# Substitutions in an antibody Fv against a Peribacillus DUF2624 protein

Our target was a DUF2624 domain-containing protein from Peribacillus.

Target sequence: MKLFETIINMKINRMSTDELLSIGGQYGIQISRQQGNQIVQLLRGKNINIFNESERNKLLAQIAQICNPTTAKQVESIFKQLTNT

Starting Fv, numbered sequentially along each chain: VH: DVQLQESGPSLVKPSQTLSLTCSVTGDLFIIDPASWIRKFPGNRLEYMGFVRFLGKPYYNPSLKSRISITRDTSKNQYYLDLNSVTTEDTATYYCANGGGKYWGQGTLVTVSA VL: DIVLTQSPATLSVTPGNSVSLSCRASQSVNEYLHWYQQKSHESPRLLIKYADTLSSGIPSRFSGSGSGTDFTLSINSVETEDFGMYFCQQAFGLHYTFGGGTKLEIK

Co-folded model of the target and the binder:
């Protein structure tokens, strides 16, 4: 795993709700604090590797359930930019 | 922890380009890069734009034809260029992180002939 | 643009009394509303993020409330160091805007 991928995974697995909301907002994603809390609970301590397609798709499905499919597609677009796909 | 500091000229002539540098020290979250904000005489604040980790920067629509915000990740620096300035661009210019917790001290730029 | 209207423009208070500052948005910004303090010759200081969350290091006499279009910053038992300007800022969407500010001054 490349160094930048490790750093990004570490940040994603440690984000607070407020950090998640701020980062999402920079990409025009608007979710409630309650939705953000639920997403952080999916991430914290789980060592999720968003550069692994299977783990990423599982996370995106959970985000679609917590928020909606449109939000999950917005998040997928950000991941594609990070993964250069 | 995190410190931001603006640097650049304090006086710029009309029609020139205003160029400022924001230098960042300490831990700044990679995907929460610096933003530029200015405060006009009379205490009015304007959010100018920000650089995202990936993709194009966001610019305030009122400035979009004149503004450029860039970064040099190796130097941990962010840059503001504002073209074709007028006296109405006289303001105190700040850089801040995306969350707004950390701000530079601000630099007053006067646009005058 | 989402216009933030702060009221009153100036608020005179005797130290020890409590105050509330208003910020009204021209359209809903959900909870994406932040409060800043700016004293003379200082940079803005983040007080409240996301309508009601106290920023680290900010005294508990500051609190925020509201959602959607109407937001309030409350200061319990104002201290002499609290005098200065207070700005709300919305972060809904990409085009962030500030309110015009409320000046808190000694009565």
């Amino acid at each position: 795993m490349k160094l930048f991928e490790t750093i990004i995974n570490m940040k994603i697995n440690r984000m607070s709700t407020d950090e998640l909301l701020s980062i999402g907002g920079q990409y025009g994603i608007q979710i409630s604090r309650q939705q953000g809390n639920q997403i952080v609970q999916l991430l914290r301590g789980k060592n999720i590797n968003i550069f692994n397609e299977s783990e990423r798709n599982k996370l995106l499905a959970q985000i679609a359930q917590i928020c909606n499919p449109t939000t999950a597609k917005q998040v997928e677009s950000i991941f594609k930019q990070l993964t250069n796909t | 922890d995190v410190q931001l500091q603006e640097s650049g000229p304090s006086l710029v002539k009309p029609s020139q380009t205003l160029s400022l540098t924001c230098s960042v020290t300490g831990d700044l979250f990679i995907i929460d890069p610096a933003s530029w904000i200015r405060k006009f005489p009379g205490n009015r604040l304007e959010y100018m734009g920000f650089v995202r980790f990936l993709g194009k920067p966001y610019y305030n629509p009122s400035l979009k034809s004149r503004i450029s915000i860039t970064r040099d990740t190796s130097k941990n620096q962010y840059y503001l260029d504002l073209n074709s300035v007028t006296t109405e661009d006289t303001a105190t210019y700040y850089c801040a992180n995306g969350g707004g917790k950390y701000w530079g001290q601000g630099t007053l730029v006067t646009v005058s002939a | 643009d989402i216009v933030l209207t702060q009221s009153p423009a100036t608020l005179s208070v005797t130290p020890g009394n409590s105050v509330s500052l208003s910020c009204r948005a021209s359209q809903s910004v959900n909870e994406y509303l932040h409060w800043y303090q700016q004293k003379s010759h200082e940079s803005p200081r983040l007080l409240i993020k996301y309508a009601d969350t106290l920023s680290s290091g900010i005294p508990s006499r500051f609190s925020g409330s509201g959602s959607g279009t109407d937001f309030t910053l409350s200061i319990n038992s104002v201290e002499t160091e609290d005098f200065g300007m207070y700005f709300c800022q919305q972060a809904f969407g990409l085009h962030y805007t500030f309110g015009g500010g409320t000046k808190l001054e000694i009565k």

Every structure and effect here came from comparing computed predictions, and none was measured.

## Step 1: VH L54V

Next to the starting design, VH L54V was predicted to bind better, and it became our template. In CDR-H2, leucine had rested against the target's Q81 and L82. Valine kept both, added target Y27 and I78, and made a backbone hydrogen bond to Y27. The shorter side chain probably let the loop settle closer to these helices.

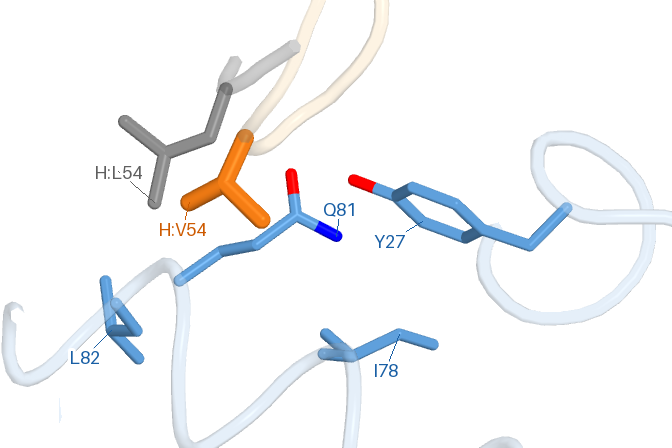
VH L54V beside target Y27, I78, Q81 and L82, with the old side chain gray, the new one orange and target residues blue. These views use one predicted model apiece and draw its polar contacts as dashes; the description keeps to bonds found in a majority of the models.

## Step 2: VH F53L

Judged against the template, VH F53L conferred no real change in predicted binding and was not kept. Next door in CDR-H2, leucine lost phenylalanine's contact with target I8 and its backbone bond to Q26, but held L82 and the bond to Y27. Apparently, an aromatic ring was optional here.

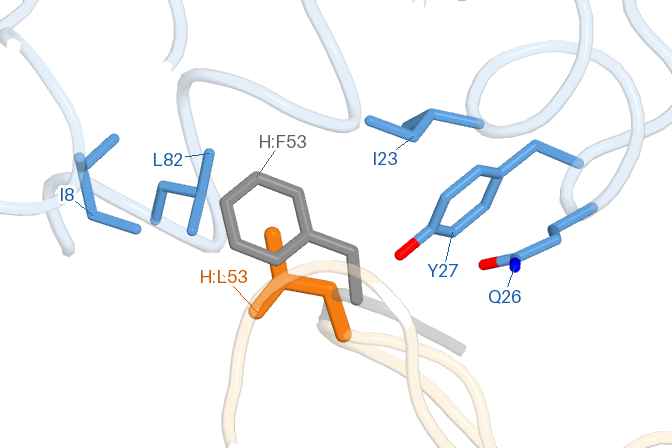
VH F53L with target I8, I23, Q26, Y27 and L82.

## Step 3: VH I31L

After VH I31L, the binder showed a predicted gain in affinity, giving us a new template. This CDR-H1 residue traded contacts with target K11, M15 and I23 for a backbone hydrogen bond to Y27, while VH F29 moved against target I8, K11 and I23. The benefit may have come from the loop rearranging.

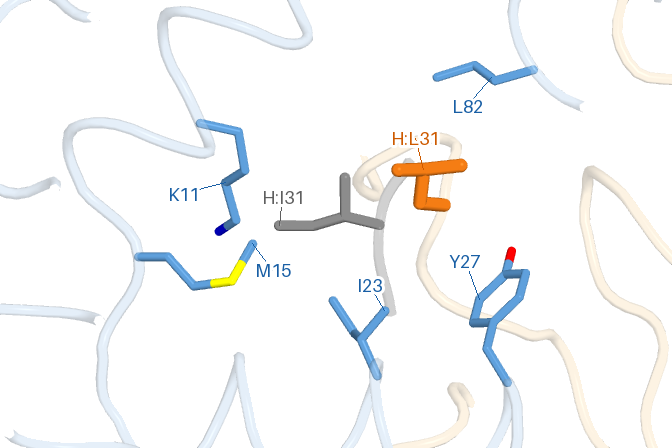
VH I31L with target K11, M15, I23, Y27 and L82.

## Step 4: VL S55A + F92W

VL S55A + F92W was a predicted improvement, and both substitutions went forward. VL position 55, in CDR-L2, had no lasting target contact either way. In CDR-L3, phenylalanine had only grazed the target's loop residue Q30, whereas the broader tryptophan lay against it. That suggested an explanation, although neither substitution was tried alone.

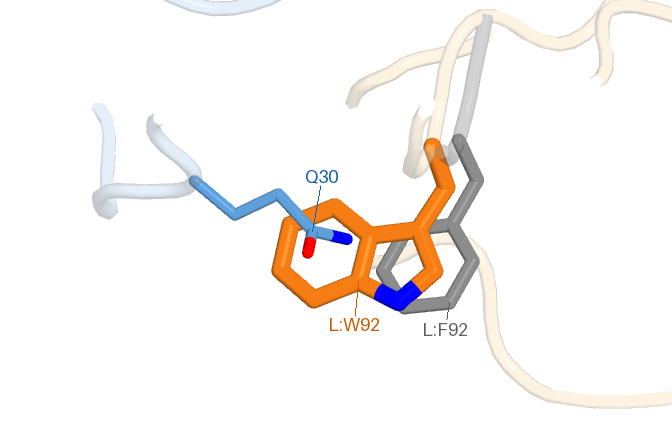
VL F92W with target Q30.

## Step 5: VH I30V

Predicted binding after VH I30V was essentially unchanged, so the template stayed. Both residues touched target F4 from CDR-H1. Neighboring VH L31 lost touch with target L82, at no evident cost.

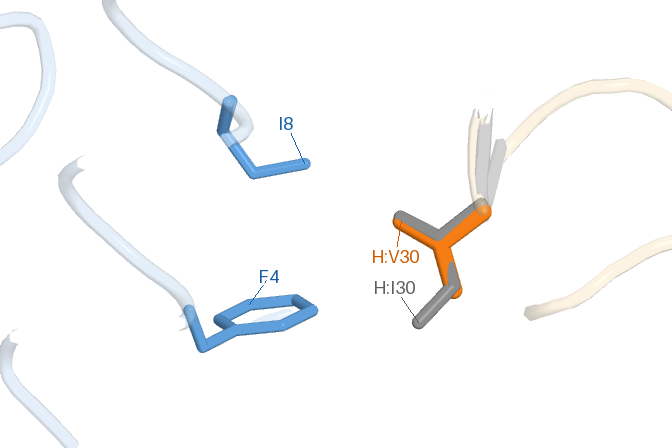
VH I30V with target F4 and I8.

## Step 6: VH R52S + VL Y32F

Next to the template, VH R52S + VL Y32F was predicted to bind far worse and was dropped. VH R52, in CDR-H2, had hydrogen-bonded to the target's Q26 backbone and leaned on Y27. VL Y32, in CDR-L1, had touched target L21 and I31 and bonded to the I31 backbone. Serine lacks arginine's reach and phenylalanine lacks tyrosine's hydroxyl, but the variant could not be placed reliably, leaving the cause open.

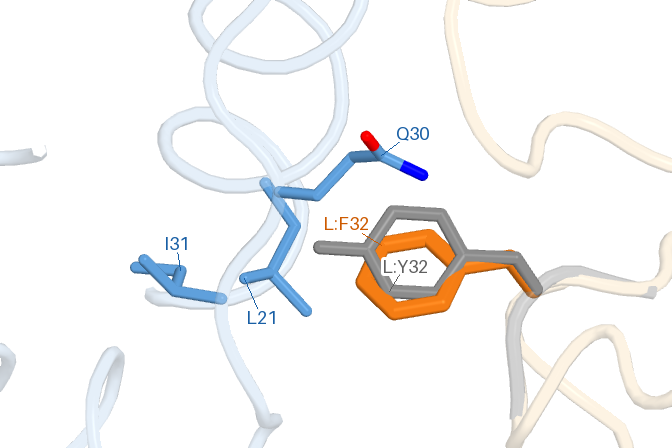
VL Y32F laid onto the earlier design's pose, with target L21, Q30 and I31.

## Step 7: VL Y32S

VL Y32S left predicted binding about level with the template and was not adopted. Serine gave up the tyrosine's contacts with target L21 and I31, hydrogen bond included. Those therefore seemed dispensable, which shifted suspicion for the previous step toward VH R52S or the combination.

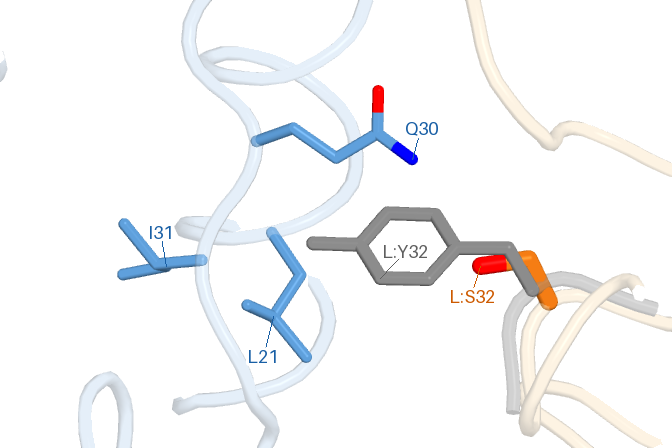
VL Y32S with target L21, Q30 and I31.

## Step 8: VH P33F + F50G

After VH P33F + F50G, the binder showed a predicted loss in affinity, and we kept the template. In CDR-H1, proline had touched target Q26 and Y27, while phenylalanine reached only Q26. In CDR-H2, glycine removed the ring that had flanked Q26, and VL Y96 lost that target residue too. Disturbing the enclosure around Q26 was a plausible cause.

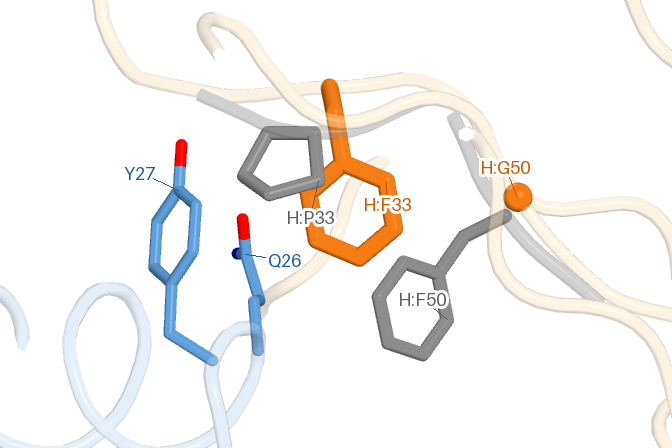
VH P33F + F50G with target Q26 and Y27.

## Step 9: VH R52K + VL Y96K

VH R52K + VL Y96K was likely a wash and was set aside. VH K52 still lay along target Y27 but lost the bond to Q26's backbone. In CDR-L3, VL K96 exchanged tyrosine's contact with target Q26 for a hydrogen bond to the G25 backbone. Perhaps length mattered more at VH 52 than that particular bond, or the changes offset each other.

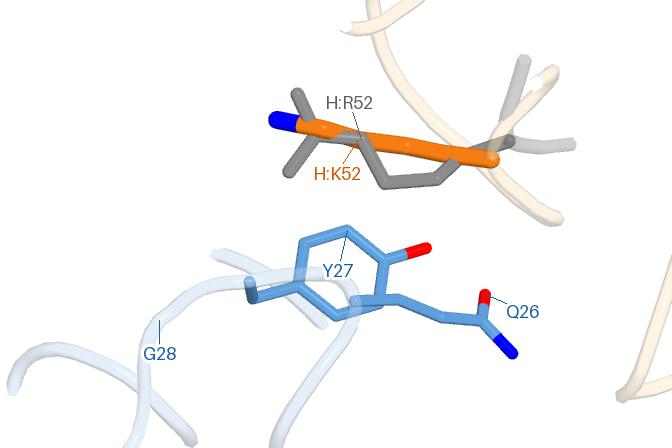
VH R52K with target Q26, Y27 and G28.

## Step 10: VH R52Y + F53Y + VL Y32T + Y50W

Predicted binding after VH R52Y + F53Y + VL Y32T + Y50W was sharply reduced, and none went forward. The original VH pair had engaged target F4, Q26, Y27 and L82, and VL Y32 had met L21 and I31. VL Y50, in CDR-L2, had touched target D18 and L21 and hydrogen-bonded with S22 and R33. With no dependable structure for the variant, we could not single out a cause.

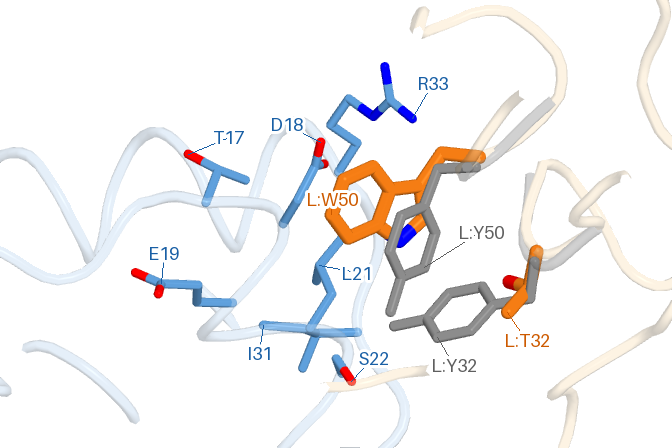
VL Y50W + Y32T laid onto the earlier design's pose, with target T17, D18, E19, L21, S22, I31 and R33.

## Step 11: VH G99Q

The VH G99Q variant was predicted to bind about as well as the template, which stayed. Glutamine extended from CDR-H3 onto target S22, which glycine had merely brushed. CDR-H1 contacts shifted too, with no net benefit.

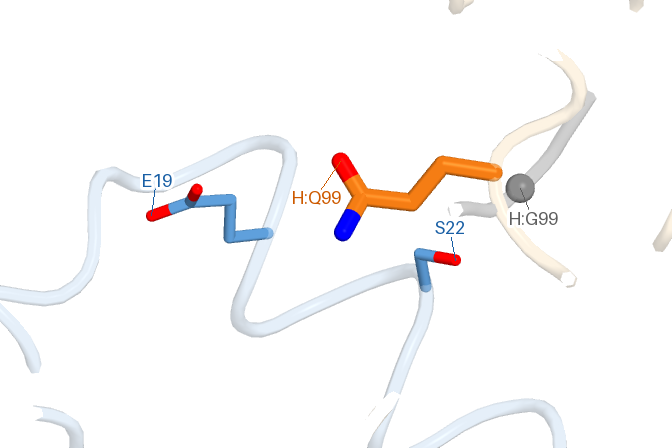
VH G99Q with target E19 and S22.

## Step 12: VH F53L + V54T + VL Y32I + W92S

VH F53L + V54T + VL Y32I + W92S greatly diminished predicted binding and was discarded. No trustworthy complex emerged. VH F53L had been tolerated alone, as had serine at VL 32. That suggested, without isolating either, the polar threonine facing target Y27 and L82 or the loss of tryptophan against target Q30.

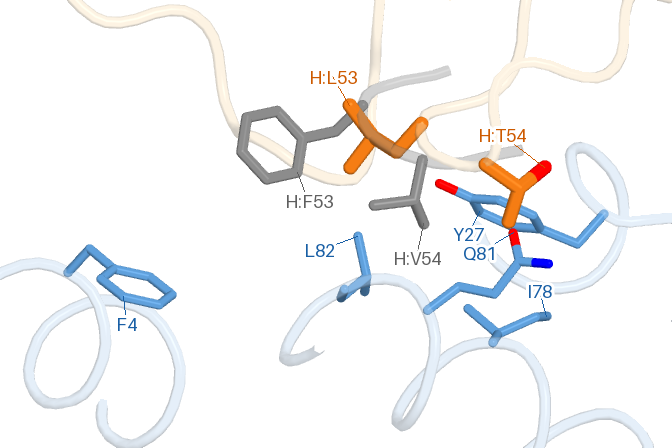
VH F53L + V54T with target F4, Y27, I78, Q81 and L82.

## Step 13: VH F53I

After VH F53I, predicted affinity fell below the template's, so phenylalanine stayed. It had contacted target F4 and L82 and made a backbone bond to Y27, whereas isoleucine only skimmed Y27 and L82. Since leucine had been tolerated earlier, branching next to the backbone may have been the problem.

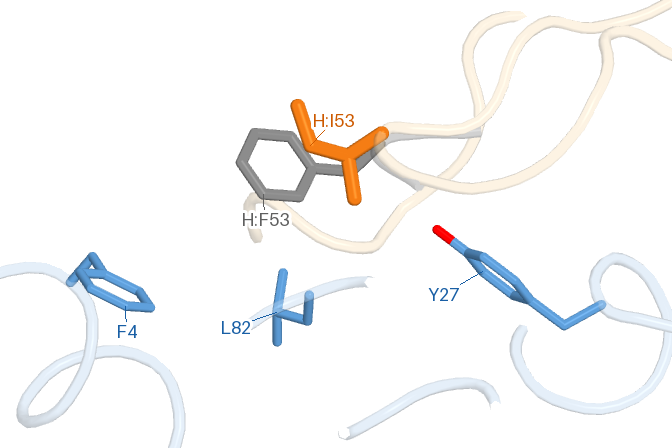
VH F53I with target F4, Y27 and L82.

## Step 14: VH S35V + VL Y50L + D52E + Y96R

VH S35V + VL Y50L + D52E + Y96R was a predicted setback and was not kept. VH V35 lost serine's faint contact with target Q26. VL L50 held target L21 and R33 but lost D18 and the bond to S22. VL E52 preserved the salt bridge to target R33, and VL R96 swapped target Q26 for G25's backbone, as lysine had. Losing VL Y50's ring and hydroxyl was one possible explanation.

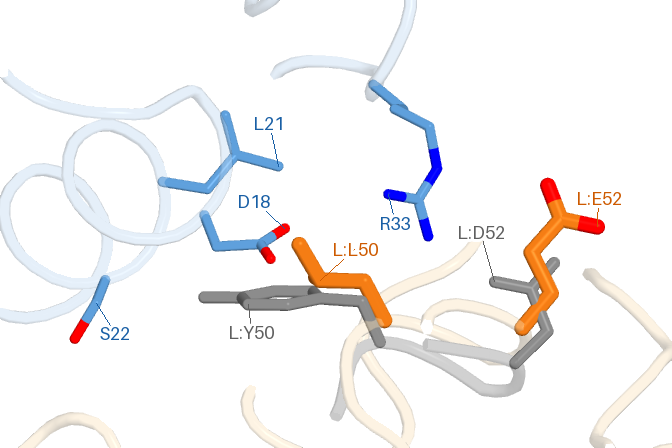
VL Y50L + D52E with target D18, L21, S22 and R33.

## Step 15: VL L94T

Predicted binding after VL L94T was greatly reduced, and leucine remained. From CDR-L3 it had pressed against target Q26, while threonine scarcely reached G25 or Q26. Such a large effect from one substitution suggested that Q26 needed a longer, nonpolar neighbor here.

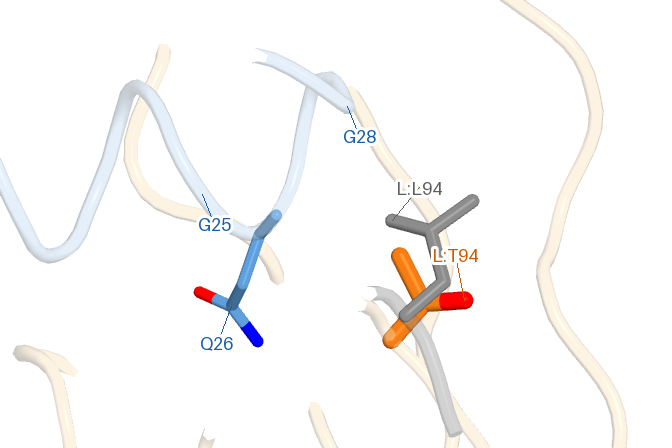
VL L94T with target G25, Q26 and G28.

## Step 16: VH F29P + P33A + VL L54R + G93S

Next to the template, VH F29P + P33A + VL L54R + G93S was predicted to bind better, and all four went forward. VH P29 abandoned target I8, K11 and I23, but VH I30 picked up K11, and VH L31 both K11 and I23. VH A33 lost target Y27 but gained a backbone hydrogen bond to Q26, plausibly because alanine has the amide hydrogen that proline lacks. VL 54 stayed off the target, and VL 93 remained marginal near target Q30. Reshaping CDR-H1 may have helped, though no substitution was isolated.

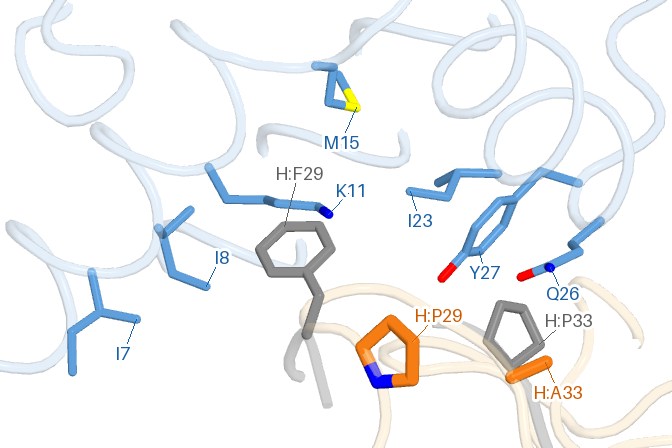
VH F29P + P33A with target I7, I8, K11, M15, I23, Q26 and Y27.

## Step 17: VH L31A

Judged against the new template, VH L31A diminished predicted binding and was dropped. Leucine had spanned target K11, I23 and L82, while alanine kept only I23. Its methyl group was probably too small to bridge those helices.

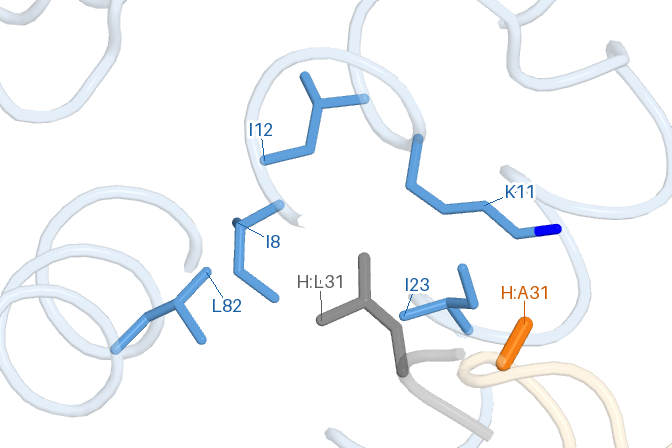
VH L31A with target I8, K11, I12, I23 and L82.

## Step 18: VL D52K + Y96Q

After VL D52K + Y96Q, predicted affinity was on a par with the template, which stayed. VL K52 lost the CDR-L2 salt bridge to target R33, but VL E31 formed one instead, perhaps compensating. VL Q96 lost only slight contacts with target G25 and Q26.

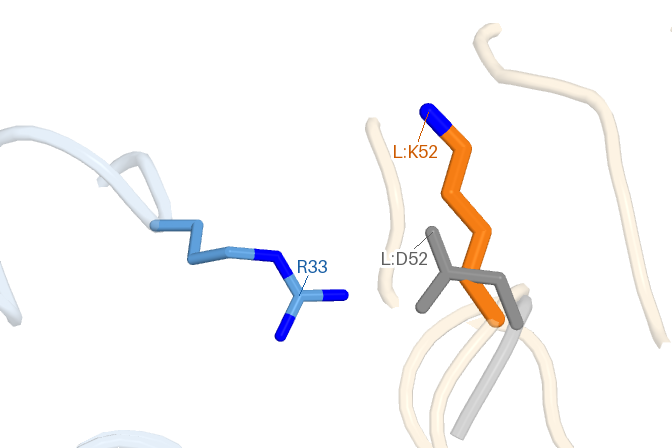
VL D52K with target R33.

## What this target wants from a binder

The best design came from step 16 and carried VH F29P + I31L + P33A + L54V and VL L54R + S55A + F92W + G93S. It was predicted to bind far better than the start, with a confidently modelled interface.

Final sequence: VH: DVQLQESGPSLVKPSQTLSLTCSVTGDLPILDAASWIRKFPGNRLEYMGFVRFVGKPYYNPSLKSRISITRDTSKNQYYLDLNSVTTEDTATYYCANGGGKYWGQGTLVTVSA VL: DIVLTQSPATLSVTPGNSVSLSCRASQSVNEYLHWYQQKSHESPRLLIKYADTRASGIPSRFSGSGSGTDFTLSINSVETEDFGMYFCQQAWSLHYTFGGGTKLEIK

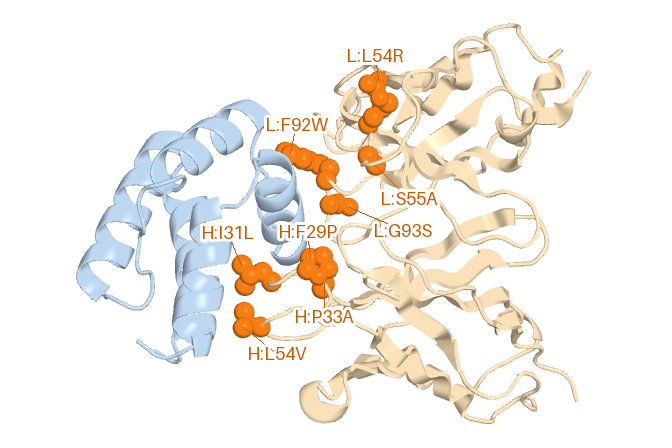
The final complex, with the target pale blue, the binder pale orange and side chains that differ from the start as orange spheres.

Above all, the predictions favored enclosing the target's Q26, with nonpolar contact from VL L94 and VH F50 and hydrogen bonds from VH D32, A33 and R52. Beside it, the target surface around I23, Y27 and L82 suited hydrophobic residues of particular shapes: leucine at VH 31, phenylalanine or leucine at VH 53, and valine at VH 54.

On weaker evidence from combined substitutions, they favored a long, basic side chain at VH 52, tryptophan at VL 92 against target Q30, and tyrosine at VL 50 against target D18, L21 and S22. VH 30 and 99 and VL 32, 52 and 96 each accepted an alternative.

The clearest substitutions to avoid were threonine at VL 94, alanine at VH 31 and isoleucine at VH 53, each of which thinned its contact with the target and lowered predicted affinity on its own.